The target was a bacterial winged helix-turn-helix transcriptional regulator.

Target sequence: METLEGKWKFAIIYELLKKDCFRFKELERQIEGITPRMLIKELKALEKSDIISRKQYPTIPPKVEYALTKHGATLQPIMNVMHDWGKLHLDRKKKK

Starting nanobody (VHH), numbered sequentially along the chain: EVQLVESGGGVVQPGGSLRLSCAASGFDLSDNAGYWYRQAAGIERELIASIDDDGGTRYVDSVKGRFTISRDNSENTMYLQMNSLRAEDTGLYYCATVVLTEYSEQTVWGQGTLVTVSS

A model of the two together, with the target as the first chain:
Amino acid sequence: METLEGKWKFAIIYELLKKDCFRFKELERQIEGITPRMLIKELKALEKSDIISRKQYPTIPPKVEYALTKHGATLQPIMNVMHDWGKLHLDRKKKK
Amino acid sequence: EVQLVESGGGVVQPGGSLRLSCAASGFDLSDNAGYWYRQAAGIERELIASIDDDGGTRYVDSVKGRFTISRDNSENTMYLQMNSLRAEDTGLYYCATVVLTEYSEQTVWGQGTLVTVSS
């Protein structure tokens, strides 16, 4: 569980589930409130845990894209279950 | 500060060999893909070889079988072994990568090392 610890990791994973790959500045723009320093820290941690891949491409200049690994993509059901449970939890506030 | 420094260029006869070195400082080459580019006079800089972070290599057709890209993680240095050199290989050779620094994603280029193939 420490591997997914921190509010920014789930935000990053959520964005990467939406489309195939992102550049650094694209992720920064999509995740409200994140700073470059925070994003860098989380991307490094997620890469170390094999949840995302960082791929460089030999364009001029070289470019870098971030995507979920095959392993990281297996988090989709977990993200869905957490969302569903959160909604169910909030709905319990309406009882009686 | 992140830096790449090339070395090993020089003058060589056709059919000869050179080994170019690209020493990295301020970051680990093992965490990044590495690239060799070359630029002949009057021509745009071109990719010639790449090595990804898993060690996979790719080459353009004009150098395939003659050039070998490699990396020595203990020396934090990338290499380009150039064999069977031809006159058309003459040019300025650059190494490059993209590093995720503390503040930004940064492209790092070396200053270039000159290779001259002439009889």

All structures and binding outcomes here were computed predictions, not measurements.

## Trial 1

Swapping in Asn32Leu and Ala33Ser in CDR1, with Glu102Asp and Tyr103Asp in CDR3, left predicted binding about where it began. Neither this variant nor the starting design could be placed reliably on the target, and the starting design was retained.

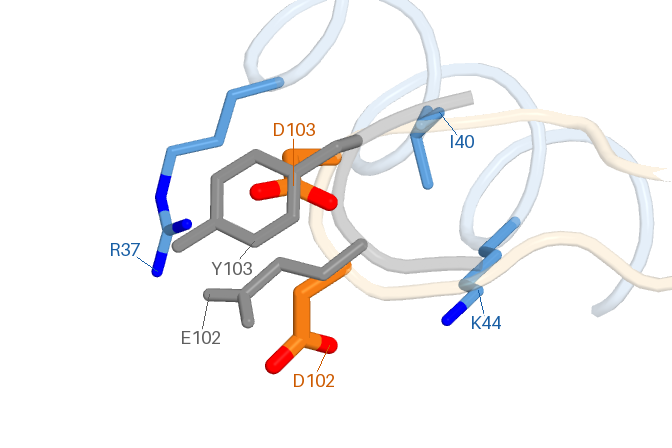
Glu102Asp and Tyr103Asp with target Arg37, Ile40 and Lys44, showing old side chains in gray, new ones in orange and target residues in blue. The close-ups each come from a single predicted structure, whose polar contacts are dashed; the text goes by what most predictions agree on, which may be fewer bonds.

## Trial 2

Benchmarked against the starting design, the variant carrying Ala33His, Asp53Glu, Val98His and Glu102Asp ranked lower for predicted binding. The mutations spanned all three CDRs, but without a dependable pose the decline had no structural explanation.

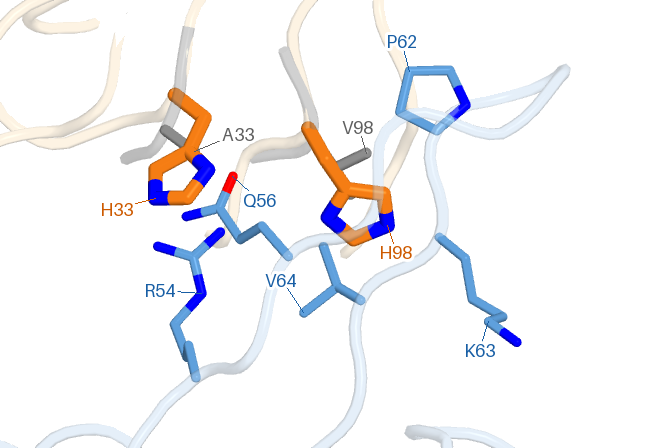
Val98His and Ala33His with target Arg54, Gln56, Pro62 and Val64.

## Trial 3

With Asn32Tyr and Val99Ala, predicted binding improved, and both were carried forward. A defined pose emerged in which CDR1 Tyr32 lay against target Arg54, while CDR3 Ala99 made no lasting contact. An aromatic ring suits arginine's flat guanidinium group, although either mutation could have produced the gain.

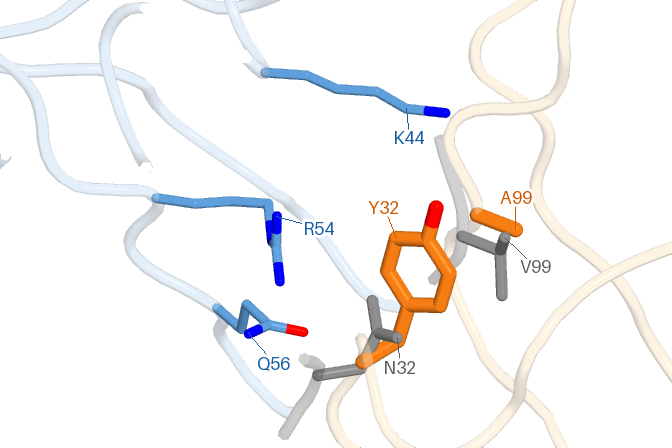
Asn32Tyr and Val99Ala with target Lys44, Arg54 and Gln56.

## Trial 4

Introducing Tyr35Leu and Asp53Asn gave a far weaker predicted binder with no reliable pose. CDR1 Tyr35 had rested against the target's loop residues Pro58 and Pro62. CDR2 Asp53 had formed a salt bridge with target Arg54, despite lying near the like-charged Glu47. Losing the ring, the charge or both may have unsettled the interface.

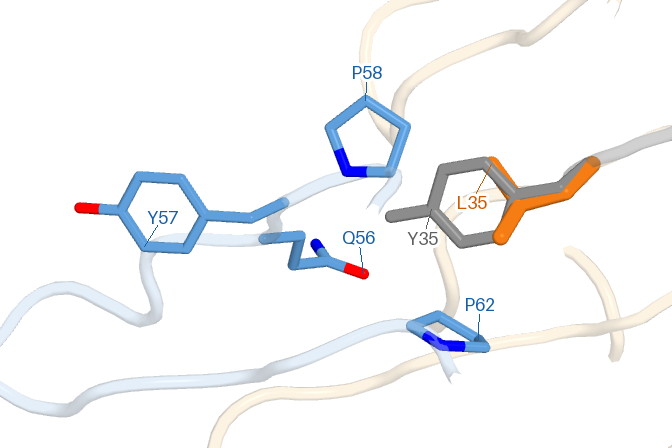
Tyr35Leu, laid onto the earlier design's pose, with target Gln56, Tyr57, Pro58 and Pro62.

## Trial 5

Against the best design so far, the Asp52Glu and Gln106Glu variant ranked higher for predicted binding and was adopted. Neither position, in CDR2 and CDR3 respectively, touched the target consistently, suggesting an indirect effect. Binder Tyr35 gained packing with target Gln56 and Tyr57 and a hydrogen bond to the Gln56 backbone, while binder Leu100 lost its backbone hydrogen bond to target Lys44.

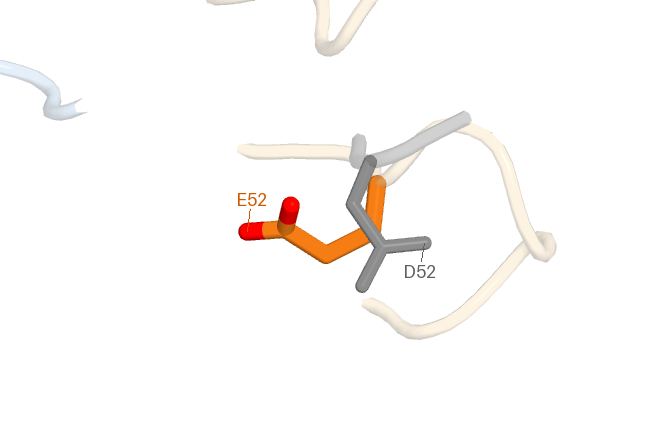
Asp52Glu, with no target residue close enough to be drawn.

## Trial 6

With Ala33Leu, Tyr35Thr, Val98Leu and Glu105Ser, predicted binding weakened sharply, and the pose became uncertain. Ala33, Tyr35 and Val98 had all fitted against target Gln56, while Glu105 had formed a salt bridge with target Arg54 and a hydrogen bond with Tyr66. Crowding by the leucines, removal of the ring and loss of the charge were all plausible causes.

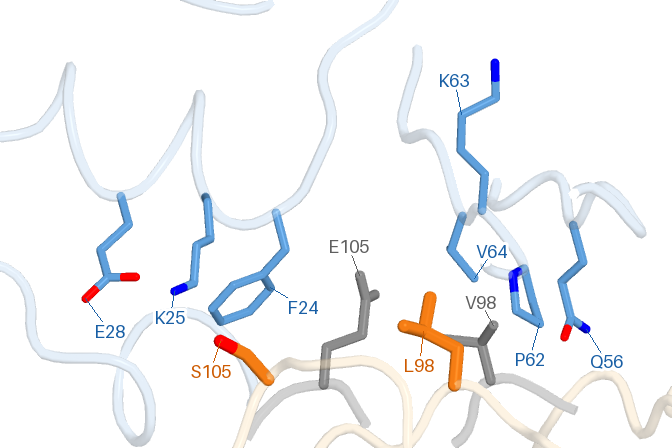
Val98Leu and Glu105Ser with target Phe24, Gln56, Pro62 and Val64.

## Trial 7

Swapping Tyr103Asp and Ser104Lys into CDR3 produced a stronger predicted binder, which became the best design so far. Tyr103 had leaned on Arg37 in a target helix, whereas Asp103 only grazed Pro36, Arg37 and Ile40 there. Position 104 brushed target Ile40 before and after. An acid may have suited the nearby arginine, though no salt bridge appeared. Elsewhere, the backbone of binder Val98 gained a hydrogen bond to target Gln56.

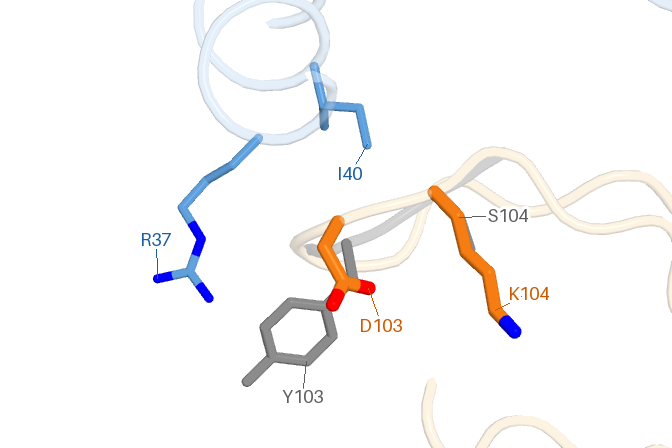
Tyr103Asp and Ser104Lys with target Arg37 and Ile40.

## Trial 8

Compared with the best design so far, the Val98Pro and Lys104Arg variant ranked lower for predicted binding. Pro98 preserved valine's packing but lost the backbone hydrogen bond to target Gln56, consistent with proline's lack of an amide hydrogen. Binder Thr97 also lost its bond to Gln56. Arg104 stayed peripheral, making proline the likelier cause.

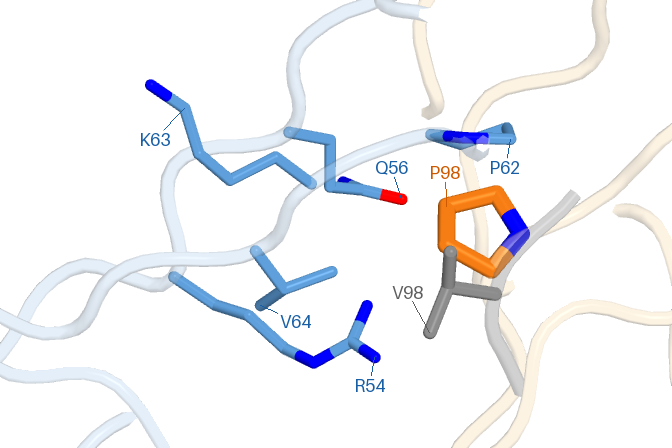
Val98Pro with target Arg54, Gln56, Pro62 and Val64.

## Trial 9

With Ala33Ser and Asp103Tyr, modelled binding weakened. Ser33 kept alanine's contacts with target Gln56, Tyr103 lost the faint contact with target Arg37, and binder Tyr35 lost a hydrogen bond to the backbone of target Tyr57. This fitted a preference for aspartate at 103 without isolating it.

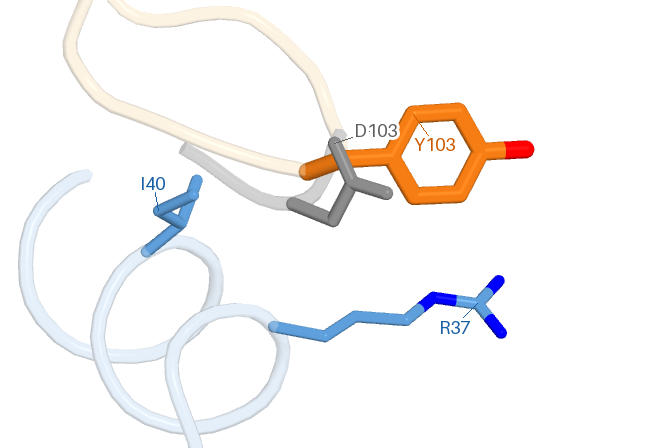
Asp103Tyr with target Arg37 and Ile40.

## Trial 10

The CDR1 mutations Tyr32Leu and Tyr35Leu yielded a much weaker predicted binder. Leu32 scarcely reached target Arg54. Leu35 retained only target Pro62, giving up Gln56, Tyr57 and Pro58. Leucine was apparently too small to cover the surfaces that the rings had spanned.

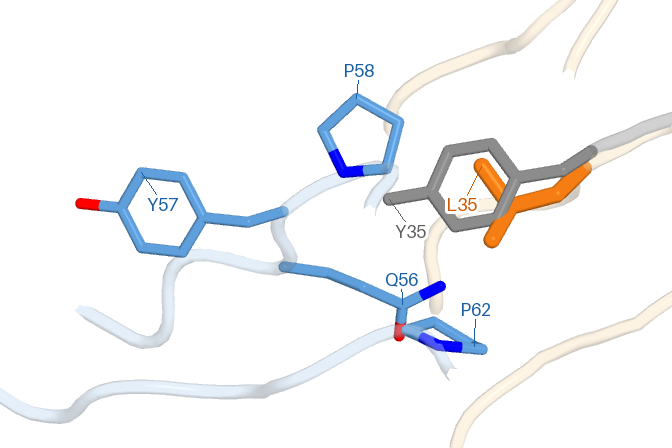
Tyr35Leu with target Gln56, Tyr57, Pro58 and Pro62.

## Trial 11

Benchmarked against the best design so far, the Tyr35Leu and Leu100Thr variant ranked far lower for predicted binding. Leu35 again touched only target Pro62. In CDR3, Thr100 still met target Ile40 and Lys44 but traded packing against Arg54 for a hydrogen bond. Every variant containing Leu35 had fallen steeply, implicating the missing ring, although that mutation never came alone.

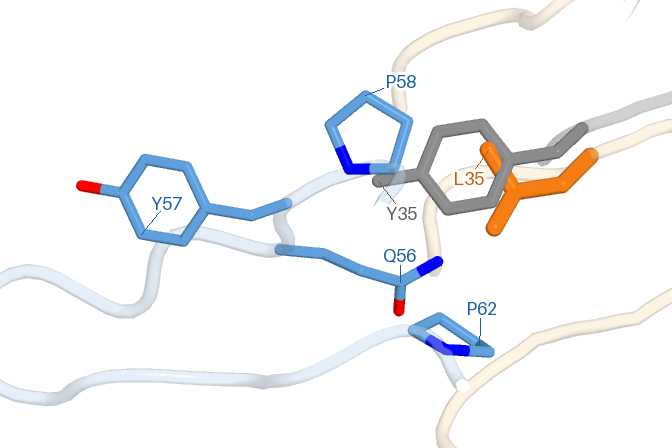
Tyr35Leu beside target Gln56, Tyr57, Pro58 and Pro62.

## Trial 12

With Gly56Ser and Glu102Asp, predicted binding held steady, and the trial 7 design remained in place. Binder position 56, in CDR2, made no persistent contact, and either acid at 102 merely skimmed target Arg37 and Ile40.

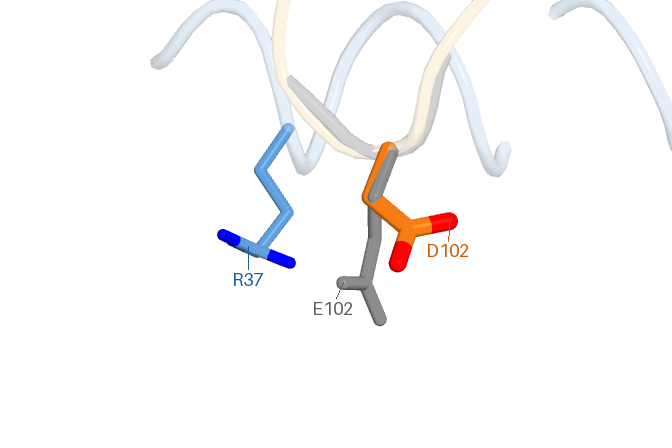
Glu102Asp with target Arg37.

## Trial 13

Combining Gly34Ala, Tyr35Trp, Gly56Ser and Glu102Asp gave a stronger predicted binder, and all four were kept. The last two had been neutral together, which pointed to the CDR1 pair. Trp35 lost tyrosine's hydrogen bonds to the target backbone but laid a broader ring across the same four residues. Ala34 made no stable contact, though it may have stiffened the binder. Binder Tyr37 and Thr107 gained packing against target Pro58 and Pro62, respectively, and Asp53 replaced Thr97 and Val98 as a hydrogen-bond partner of target Gln56.

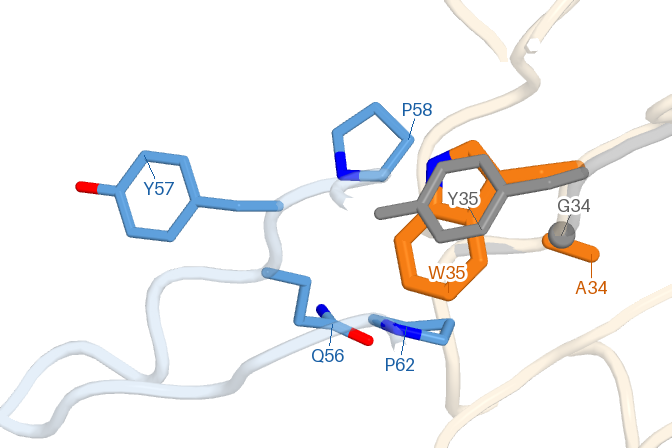
Tyr35Trp and Gly34Ala with target Gln56, Tyr57, Pro58 and Pro62.

## Trial 14

Relative to this new design, the Asp53Thr and Leu100Asp variant ranked far lower for predicted binding. Thr53 lost the hydrogen bond to target Gln56. Asp100 still touched target Ile40 but exchanged leucine's packing against Lys44 and Arg54 for salt bridges. These may not have repaid the cost of partly burying a charge.

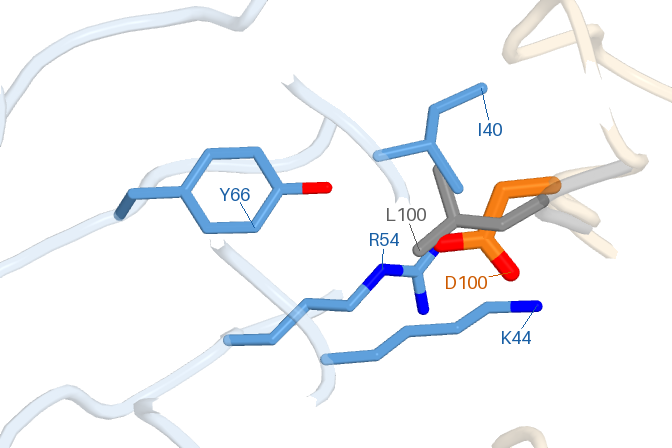
Leu100Asp with target Ile40, Lys44, Arg54 and Tyr66.

## Trial 15

With Asp28Ile, Tyr32Phe, Trp35Tyr and Asp102Glu, computed binding stayed about level, and none was kept. Position 28 made no regular contact. Phe32 lay against target Arg54 as tyrosine had, suggesting that the hydroxyl was dispensable. Tyr35 hydrogen-bonded to target Gln56 and Glu102 formed a salt bridge with target Arg37, yet the combination brought no net gain.

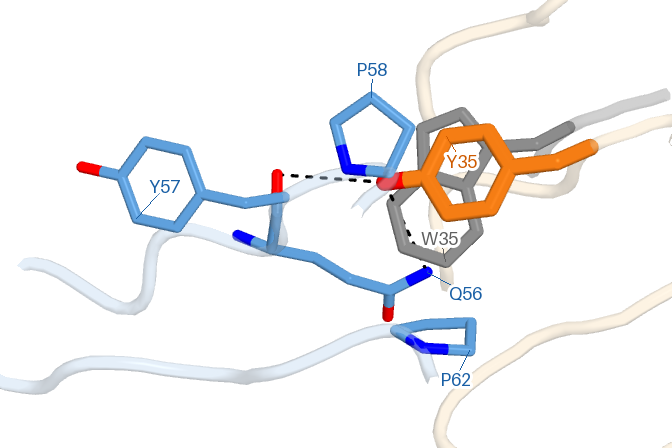
Trp35Tyr with target Gln56, Tyr57, Pro58 and Pro62.

## Trial 16

Swapping in Tyr32Asn and Leu100Phe left a far weaker predicted binder. Asn32 replaced ring packing against target Arg54 with a hydrogen bond. Phe100 met the same target residues as leucine, Ile40, Lys44 and Arg54. The drop could have reflected the lost ring at 32, excess bulk at 100, or both.

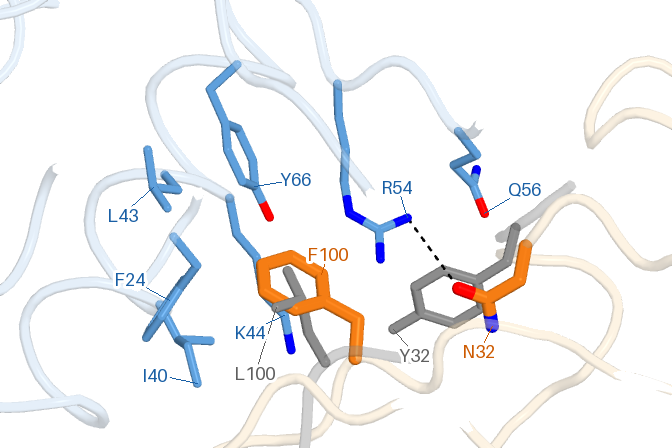
Leu100Phe and Tyr32Asn with target Phe24, Ile40, Lys44, Arg54 and Gln56.

## Trial 17

Against the best design so far, the Asp103Glu and Thr107Tyr variant ranked lower for predicted binding. The longer Glu103 reached target Arg37 to form a salt bridge, and Tyr107 maintained contact with target Pro62, so these CDR3 contacts did not explain the decline. Losses elsewhere may have mattered: binder Asp53 no longer bonded to target Gln56, and binder Glu105 parted from target Val64.

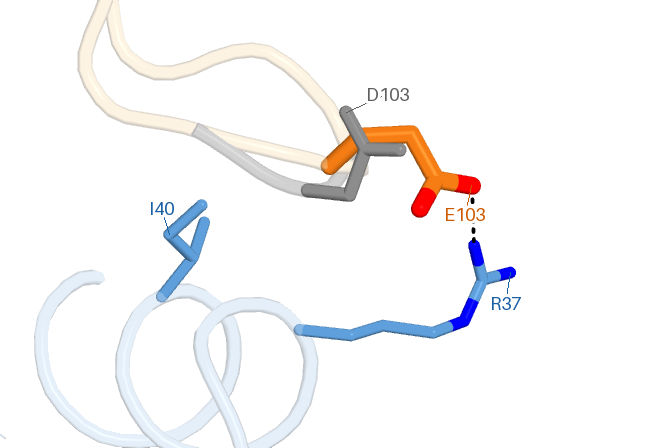
Asp103Glu with target Arg37 and Ile40.

## The final design and the target's preferences

The trial 13 design was the best overall, ranking far above the start for predicted binding, with a confidently modelled interface. It carried Asn32Tyr, Gly34Ala, Tyr35Trp, Asp52Glu, Gly56Ser, Val99Ala, Glu102Asp, Tyr103Asp, Ser104Lys and Gln106Glu.

Final sequence: EVQLVESGGGVVQPGGSLRLSCAASGFDLSDYAAWWYRQAAGIERELIASIEDDGSTRYVDSVKGRFTISRDNSENTMYLQMNSLRAEDTGLYYCATVALTDDKEETVWGQGTLVTVSS

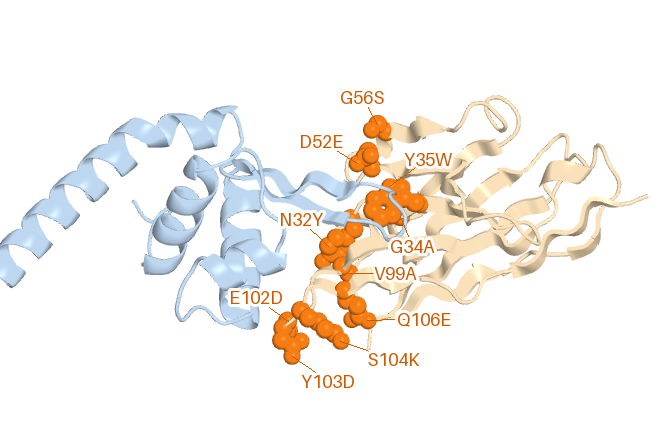
The final complex, with the target in pale blue, the binder in pale orange and side chains that differ from the start as orange spheres.

The predictions favored two aromatic residues in CDR1: tyrosine or phenylalanine at 32 against target Arg54, and tryptophan or tyrosine at 35 across target Gln56, Tyr57, Pro58 and Pro62. Framework Tyr37, Leu47 and Trp109 added packing around those prolines, while binder Ala33 and Asp53 hydrogen-bonded to target Gln56. In CDR3, they favored valine at 98 against target Pro62 and Val64, leucine at 100 against target Ile40, Lys44 and Arg54, glutamate at 105 paired with target Arg54, and probably aspartate at the peripheral position 103.

Although mutations were always tested in groups, the predictions argued against non-aromatic residues at 32 or 35, proline at 98, and polar or bulkier replacements for Leu100. Variants that traded close packing for new hydrogen bonds or salt bridges at 32 or 100 were all predicted to bind far more weakly.